# Designing a minibinder for the flagellar chaperone FliS

A lone phenylalanine is the only aromatic residue in this site on FliS, a flagellar secretion chaperone from an unclassified Oleiphilus. It belongs to a largely helical surface where hydrophobic side chains mix with charged ones.

Target sequence: MKALNQYAAVNTQTSVVDVDRHKLIQLLYDGALDRINTAKARIQAKDYEAKNKLISKTIDILAGLRSFIDDSQSSELAENLTQLYTYCENRLLEANMKNDIAILEEVASHIHTVRDGWVGIRNEVLEKDLV

Starting binder, 94 residues: SKKIIKQIKKLIKKLKKIVKKAKKSKDEKERIKLQGKAWGIYYLLKEILAELPEDDEEVQELDDEVDDIISELPGEPDDPADALLALIDVLDDD

The two are predicted to dock like this:
């Protein structure tokens, strides 16, 4: 929750959510979750080549999300979010090496939490604009 | 709703500009890069438009316009995630 509020704090300080930037981040979260879920199925089917590609792309997505953090405004929340993405990337590397579905589920849980908070912030701003 | 429509129109302008530049480019590497960015903006626009009322005439017109613009480019990328990642540079420059 606190890590997610860091993206929100930057946007809400301007009092207007940038729809295209907010939506891009949401799509990247959704893309990561979809690829993790598919990778779990590929492990079960013993399609390790497809699993490798899916996990590798998930790592790319997390790295892209990490690059979106404005590092010119370093803060505790920016640091925590960077650490979360870095942690998830490392866990994905381990899951890939071990074909470990439980690790994939752990990473998906973290991404779900951040994604839900991110969407909640956007819905709150959109509701205010519609009134 | 009016604010969101304005932001959609700004993205459409950016899409038109990138598509036009991609069509003129003689450099294959530059052309492929621009096409990736264009597809990224397309996916982003379609997701934003899908959250708006389907029966709104302006929404329908914008949705049609987006499809028309992208139809001028060669086919979709193999993995839509690559197109979205290409957008990071585009949006960071703004």
């Amino acid at each position: 929750m606190k890590a997610l509020n860091q993206y929100a704090a930057v946007n809400t300080q301007t009092s207007v959510v940038d729809v295209d930037r907010h939506k891009l981040i949401q799509l990247l979260y959704d893309g990561a979750l979809d690829r993790i879920n598919t990778a779990k199925a590929r492990i079960q089917a013993k399609d390790y080549e497809a699993k490798n590609k899916l996990i590798s792309k998930t790592i790319d997505i997390l790295a892209g999300l990490r690059s979106f953090i404005d590092d010119s405004q370093s803060s505790e929340l920016a640091e925590n979010l960077t650490q979360l993405y870095t942690y998830c990337e490392n866990r994905l590397l381990e899951a890939n090496m071990k074909n470990d579905i439980a690790i994939l589920e752990e990473v998906a849980s973290h991404i779900h939490t951040v994604r839900d908070g991110w969407v909640g912030i956007r819905n709150e701003v959109l509701e205010k604009d519609l009134v | 709703s009016k604010k969101i429509i304005k932001q959609i129109k700004k993205l459409i302008k950016k899409l038109k500009k990138i598509v036009k530049k991609a069509k003129k480019s003689k450099d294959e590497k530059e052309r492929i890069k621009l096409q990736g960015k264009a597809w990224g903006i397309y996916y982003l626009l379609k997701e934003i438009l899908a959250e708006l009322p389907e029966d709104d005439e302006e929404v329908q017109e914008l949705d049609d316009e987006v499809d028309d613009i992208i139809s001028e480019l060669p086919g979709e990328p193999d993995d839509p995630a690559d197109a979205l990642l290409a957008l990071i540079d585009v949006l960071d420059d703004d």

However believable they seem, all structures and binding effects here are computed, not measured. Each mutant carries substitutions in the binder and is compared with the reference, the best design up to that point.

## Helix 4 and the hydrophobic patch

Q: How would you describe the impact on binding of tyrosines in place of Ala81 and Ile88?

A: Negative, by prediction. Ala81 rests against the target's Lys57 and Ile61, and Ile88 against its Gly64 and Phe68. The tyrosines add hydrogen bonds to the target backbone, but the binder shifts, loosening its hold on the target's Val19 and Asp20 and bringing its Glu47 near the like-charged target Asp30. The rings may be too bulky for the original fit.

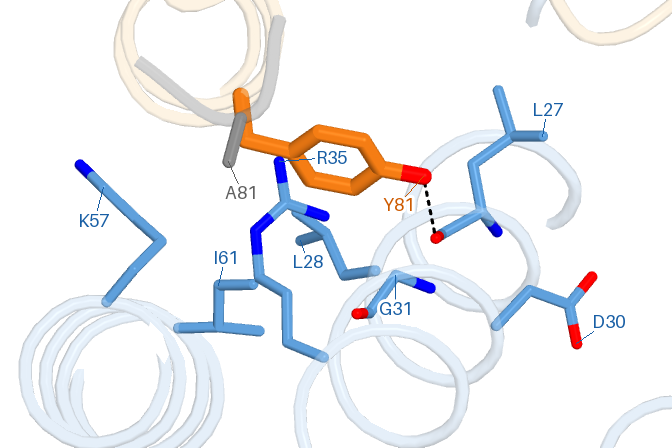
Tyrosine in place of Ala81, with the old side chain gray, the new one orange, and target residues including Leu27, Arg35 and Ile61 blue. In every panel, a dashed line is a polar contact in that particular model; the text goes by what most predictions agree on, which may be fewer bonds.

Q: In what direction, if any, would tryptophan in place of Asp82 move binding?

A: Steeply downward, in the prediction. Asp82 forms a salt bridge with the target's Lys57, which a large neutral ring cannot replace. The mutant has no reliable modelled position on the target, so lost charge and added bulk are both possible causes.

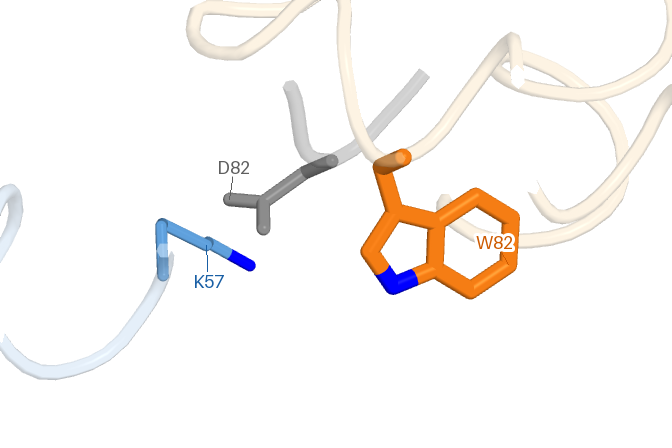
Tryptophan in place of Asp82, with the target's Lys57.

Q: Phenylalanine in place of Leu87: good idea or bad idea for binding?

A: Bad idea; predicted binding drops sharply. Leu87 lies against the target's Leu24, and with phenylalanine no dependable complex emerges. Both side chains are hydrophobic, so the ring's size or shape is the likelier problem.

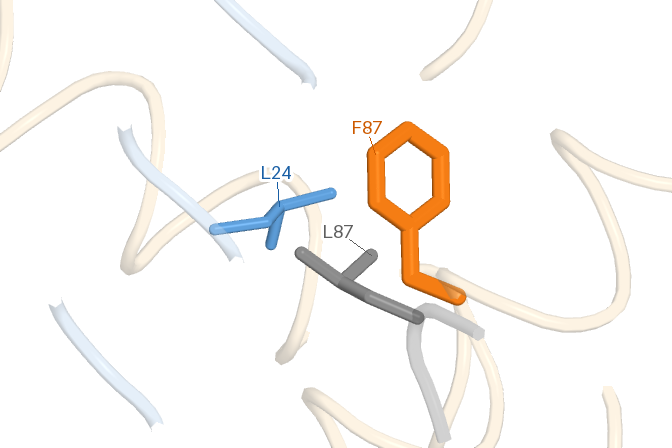
Phenylalanine in place of Leu87, with the target's Leu24.

## Helix 2, helix 4 and their neighbors

Q: Should I expect lysine in place of Leu44 to leave binding intact, or change it?

A: Expect a large change for the worse. Leu44 nestles among the target's Asp20, Lys23 and Leu24, whereas the mutant's placement is uncertain. Lysine could in principle pair with the aspartate, but it probably puts a charge where close hydrophobic contact is needed.

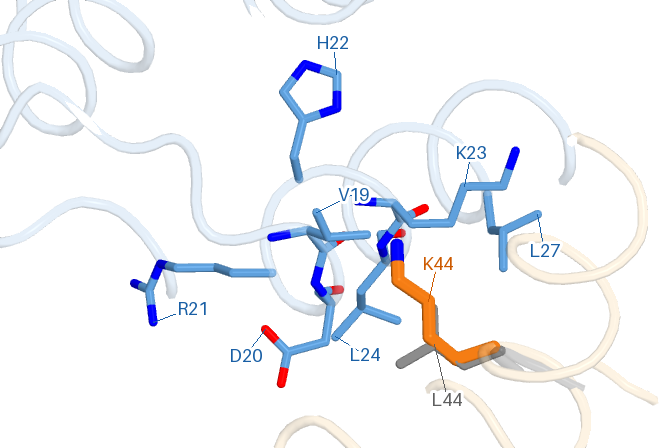
Lysine in place of Leu44, laid onto the reference pose near the target's Asp20, Lys23 and Leu24.

Q: What is the impact of arginine in place of Leu85 with asparagine in place of Leu91?

A: Strongly negative, most likely, with no trustworthy pose predicted. Leu85 meets the target's Leu28 and Asp60, and Leu91 its Asp20, Arg21 and Leu24. Both substitutions bring polar groups against target leucines, and either could be responsible.

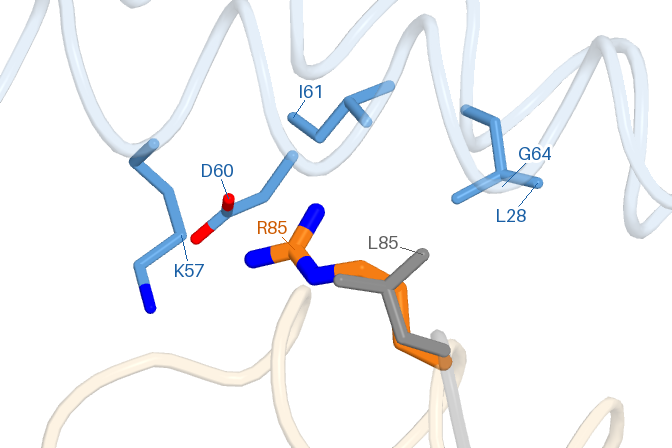
Arginine in place of Leu85, laid onto the reference pose near the target's Leu28, Asp60 and Ile61.

Q: Which way would binding move with asparagine in place of Asp79 and isoleucine in place of Leu84?

A: Far downward, as modelled, and the mutant finds no convincing placement. Asp79, in a loop, pairs with the target's Arg35, while Leu84 sits on its Leu24 and Leu27. Asparagine removes the charge and isoleucine moves a branch closer to the backbone; their effects cannot be separated.

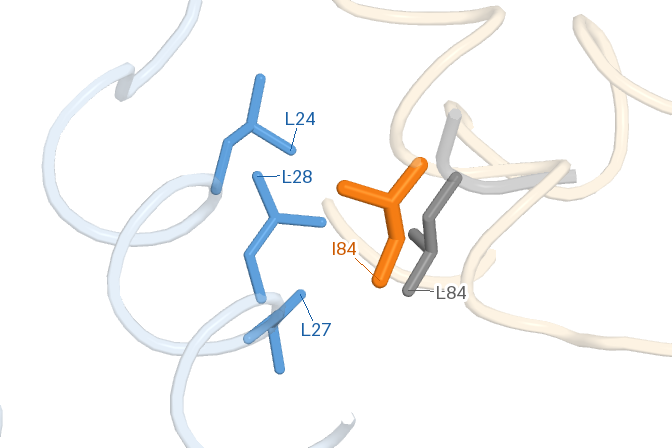
Isoleucine in place of Leu84, with the target's Leu24, Leu27 and Leu28.

Q: Is isoleucine in place of Leu44 a good idea or a bad one?

A: Neither, really. Predicted binding holds steady, and the reference stays. Isoleucine keeps leucine's contacts with the target's Asp20, Lys23 and Leu24. Taken with the lysine mutant, this suggests that hydrophobic character matters more here than exact branching.

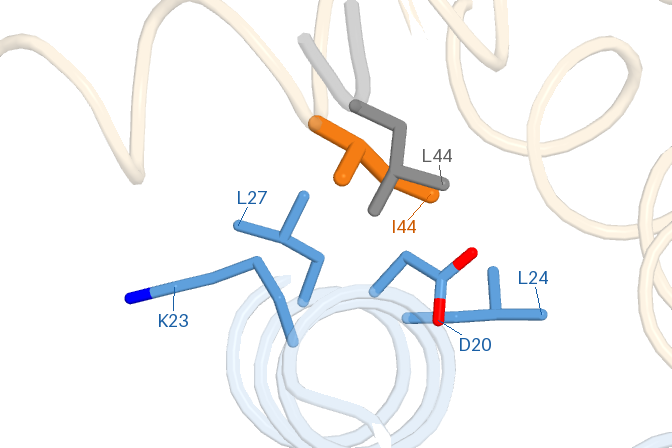
Isoleucine in place of Leu44, with the target's Asp20, Lys23, Leu24 and Leu27.

Q: Would glutamine in place of Ala81 and valine in place of Ile88 leave binding intact, or change it?

A: They are predicted to leave it about intact, and neither is kept. Glutamine still touches the target's Ile61, trading its Lys57 for Arg35. The shorter valine retains the target's Phe68 but not Gly64, and binder Leu11 slips off target Asp20. These positions apparently accept this pair more easily than the tyrosines.

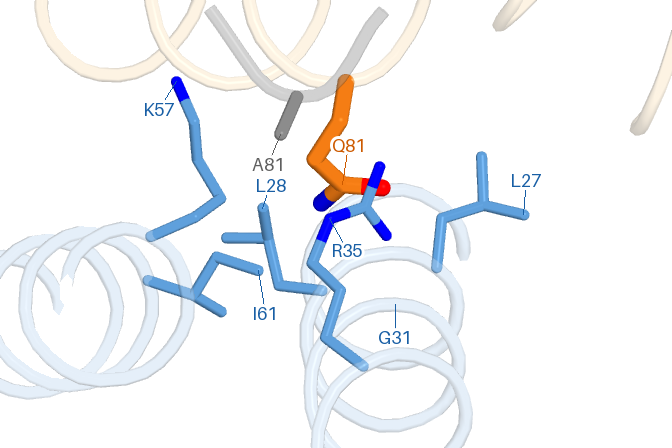
Glutamine in place of Ala81, with the target's Arg35, Lys57 and Ile61.

Q: How would you describe the impact of lysine in place of Glu51 with glutamate in place of Asp79?

A: Very negative, by prediction, leaving the pose unresolved. Glu51 bridges to the target's Lys23 and Arg122, so lysine would set positive charge against positive charge. That is a plausible cause, though lengthening Asp79 may also disturb its pairing with the target's Arg35.

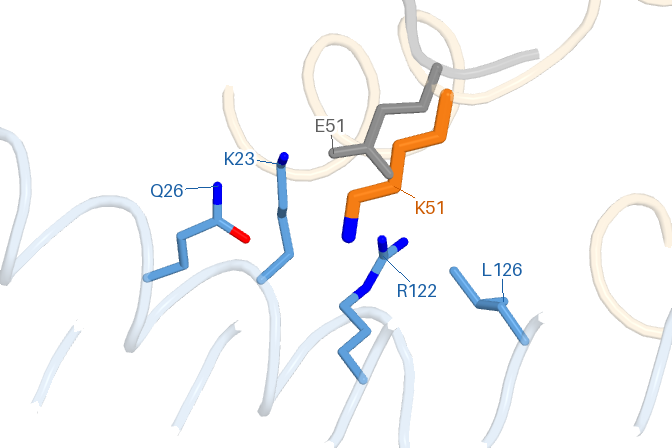
Lysine in place of Glu51, laid onto the reference pose near the target's Lys23 and Arg122.

Q: In what direction would phenylalanine in place of Leu11 and isoleucine in place of Leu84 move binding?

A: Sharply downward in the model, with no credible docking. Leu11, on helix 1, touches the target's Asp20, and Leu84 covers its Leu24 and Leu27. Both mutants containing Ile84 fare badly, which casts suspicion on its branching, but it is never tested alone.

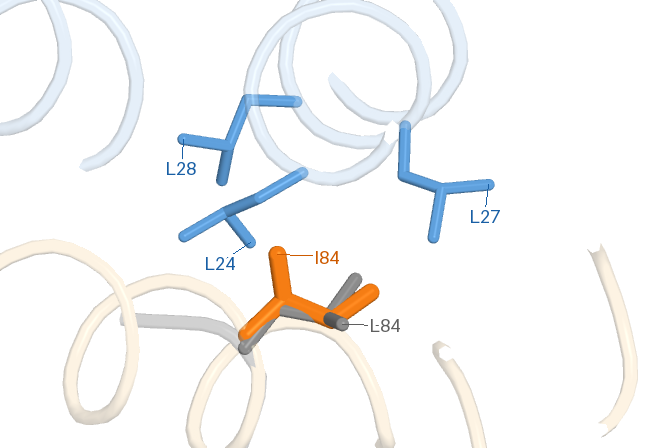
Isoleucine in place of Leu84, laid onto the reference pose near the target's Leu24, Leu27 and Leu28.

## Helix 1 and the edge of the site

Q: Asparagine in place of Lys3: good idea or bad idea?

A: Good idea; predicted affinity rises, and this mutant becomes the reference. Lys3 only grazes the target's Asp129, and asparagine only brushes its Val17. Such faint contacts do not explain the gain.

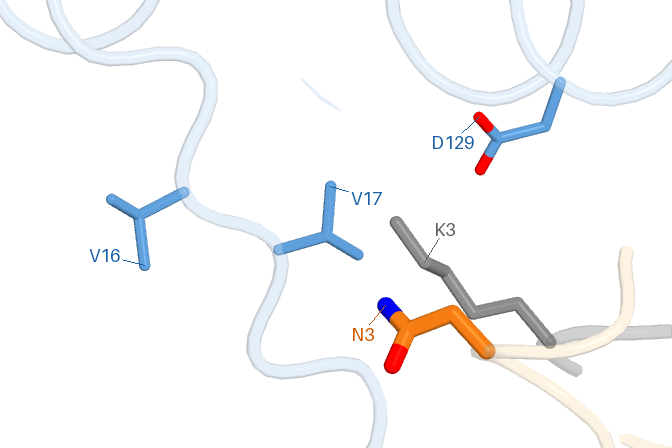
Asparagine in place of Lys3, with the target's Val16, Val17 and Asp129.

Q: Should I expect isoleucine in place of Asn3 and valine in place of Leu87 to change binding?

A: Yes, for the better, by prediction, and both carry forward into a new reference. Ile3 loses even the light touch on the target's Val17, while Val87 keeps the contact with its Leu24. Binder Leu11 eases off target Asp20, and binder Leu91 off target Leu24. A smaller residue at 87 may let the helix settle, consistent with phenylalanine's poor showing, but neither substitution can be credited alone.

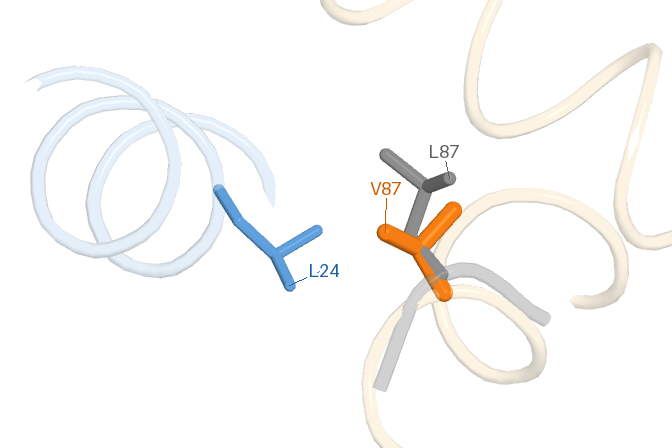
Valine in place of Leu87, with the target's Leu24.

Q: What impact would glutamate in place of Gln7 and aspartate in place of Ala81 have?

A: A heavily negative one, most likely; the modelled complex becomes unreliable. Gln7 hydrogen-bonds to the target backbone at Val17 and Val19, and glutamate lacks its amide hydrogen donor. Aspartate, meanwhile, brings charge to where Ala81 meets the target's Ile61. Either could hurt.

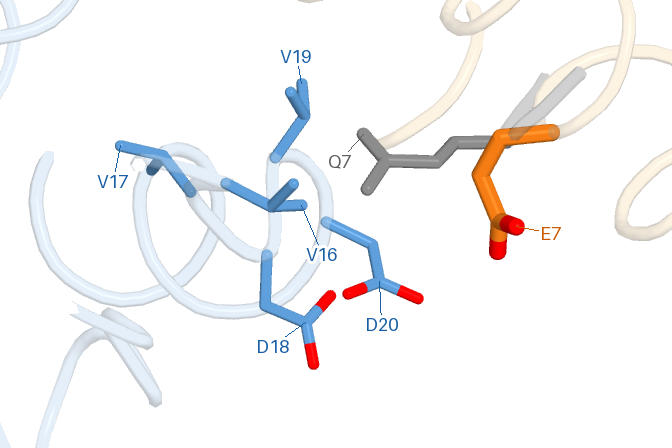
Glutamate in place of Gln7, laid onto the reference pose near the target's Val17, Asp18 and Val19.

## Across the binder's contact face

Q: Which way would aspartate in place of Ala81 and phenylalanine in place of Leu91 move binding?

A: A long way down, in the prediction. Asp81 gains a salt bridge with the target's Arg35, and Phe91 adds its Leu24 to leucine's contacts. However, binder Leu85 leaves target Asp60, and binder Asp92 leaves target Phe68. The contacts do not readily explain so large a fall, though the cost of placing a charge against the target's Ile61 would fit both Asp81 mutants.

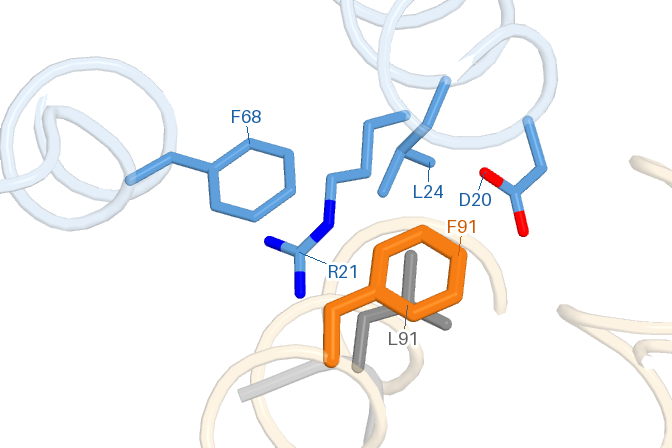
Phenylalanine in place of Leu91, with the target's Asp20, Arg21, Leu24 and Phe68.

Q: Tryptophan in place of Leu11, methionine in place of Leu85: good idea or bad?

A: Bad idea; computed binding falls steeply. Tryptophan hydrogen-bonds to the target's Asp20, which Leu11 scarcely reaches, while methionine gives up Leu85's contact with the target's Leu28. The binder's Gln7, Leu44 and Ile48 also lose contact with target Val19 or Asp20, so the large ring may be wedging its neighbors away.

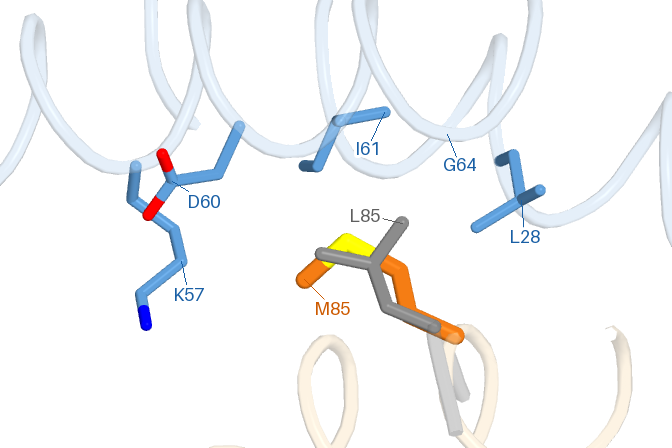
Methionine in place of Leu85, with the target's Leu28, Asp60 and Ile61.

Q: Would lysine in place of Leu91 and threonine in place of Asp92 leave binding intact?

A: No, they are expected to make it much worse. Both original residues touch the target's Arg21 and Phe68, and Asp92 forms a salt bridge with that arginine. Lys91 merely skims the arginine, and Thr92 makes no lasting contact. This end of helix 4 seems to lose hydrophobic grip and charge pairing together.

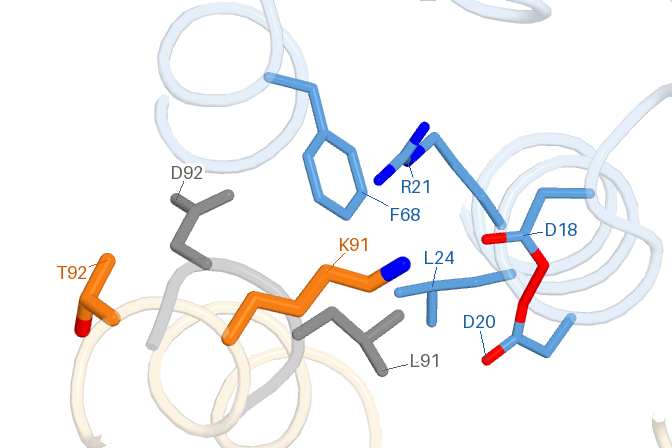
Lysine in place of Leu91 and threonine in place of Asp92, with the target's Asp20, Arg21 and Phe68.

Q: How would you describe the impact of asparagine in place of Gln7 with tryptophan in place of Glu47?

A: Strongly negative, by prediction. Asparagine still touches the target's Val19 but loses the backbone hydrogen bonds, probably because it is shorter. Tryptophan keeps Glu47's contacts with the target's Lys23 and Leu27, yet removes a negative charge beside that lysine. Both changes may contribute.

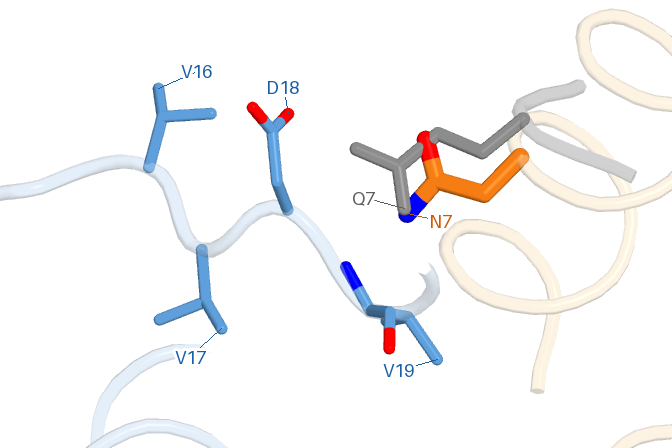
Asparagine in place of Gln7, with the target's Val17, Asp18 and Val19.

Q: In what direction would proline in place of Ile48 and leucine in place of Ile88 move binding?

A: Far downward, as computed. Ile48 lies against the target's Val19, Asp20 and Lys23, whereas proline holds no stable contact and may distort helix 2. Leu88 keeps the target's Phe68 and exchanges its Gly64 for Leu24. Proline is the likelier culprit, though it is not isolated.

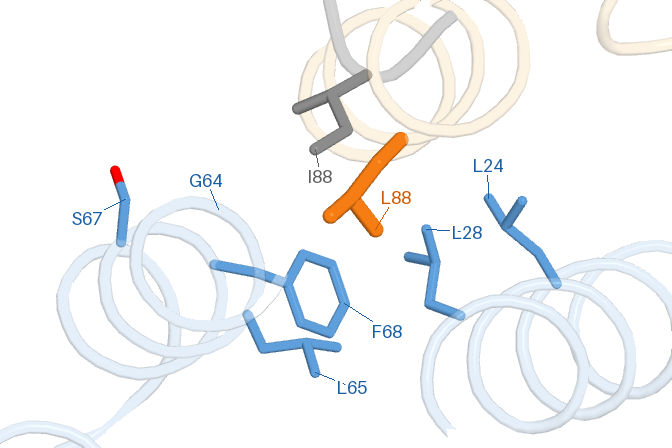
Leucine in place of Ile88, with the target's Leu24, Gly64 and Phe68.

## What FliS wants from a binder

The best design has isoleucine in place of the original Lys3 and valine in place of Leu87. It is predicted to bind far better than the starting binder, with a confidently modelled interface.

Final sequence: SKIIIKQIKKLIKKLKKIVKKAKKSKDEKERIKLQGKAWGIYYLLKEILAELPEDDEEVQELDDEVDDIISELPGEPDDPADALLAVIDVLDDD

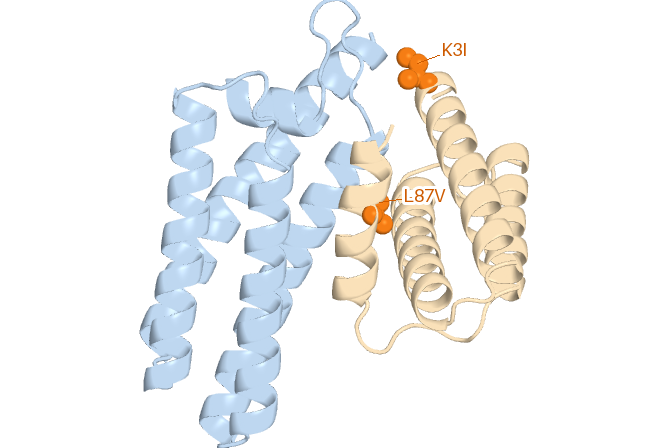
The final complex, with the target pale blue, the binder pale orange and the side chains that differ from the start as orange spheres.

The predictions favor aliphatic side chains over the target's hydrophobic stretch of Val19, Leu24, Leu27, Leu28, Ile61 and Phe68. On the binder, that means leucine or isoleucine at 44, isoleucine at 48, leucines at 84, 85 and 91, a compact valine at 87, and isoleucine or valine at 88. Position 81 suits alanine and appears to tolerate glutamine.

Around this core, they favor acids facing the target's basic residues: Glu51 for Lys23 and Arg122, Asp79 for Arg35, Asp82 for Lys57, and Asp92 for Arg21. Binder Gln7 supplies an amide long enough to reach the target backbone at Val17 and Val19. Many of these preferences rest on paired substitutions and remain tentative.

The predictions argue against charge at the hydrophobic contacts, removal or reversal of those acids, proline within helix 2, and large aromatic rings at the positions tried, even when a ring adds a hydrogen bond.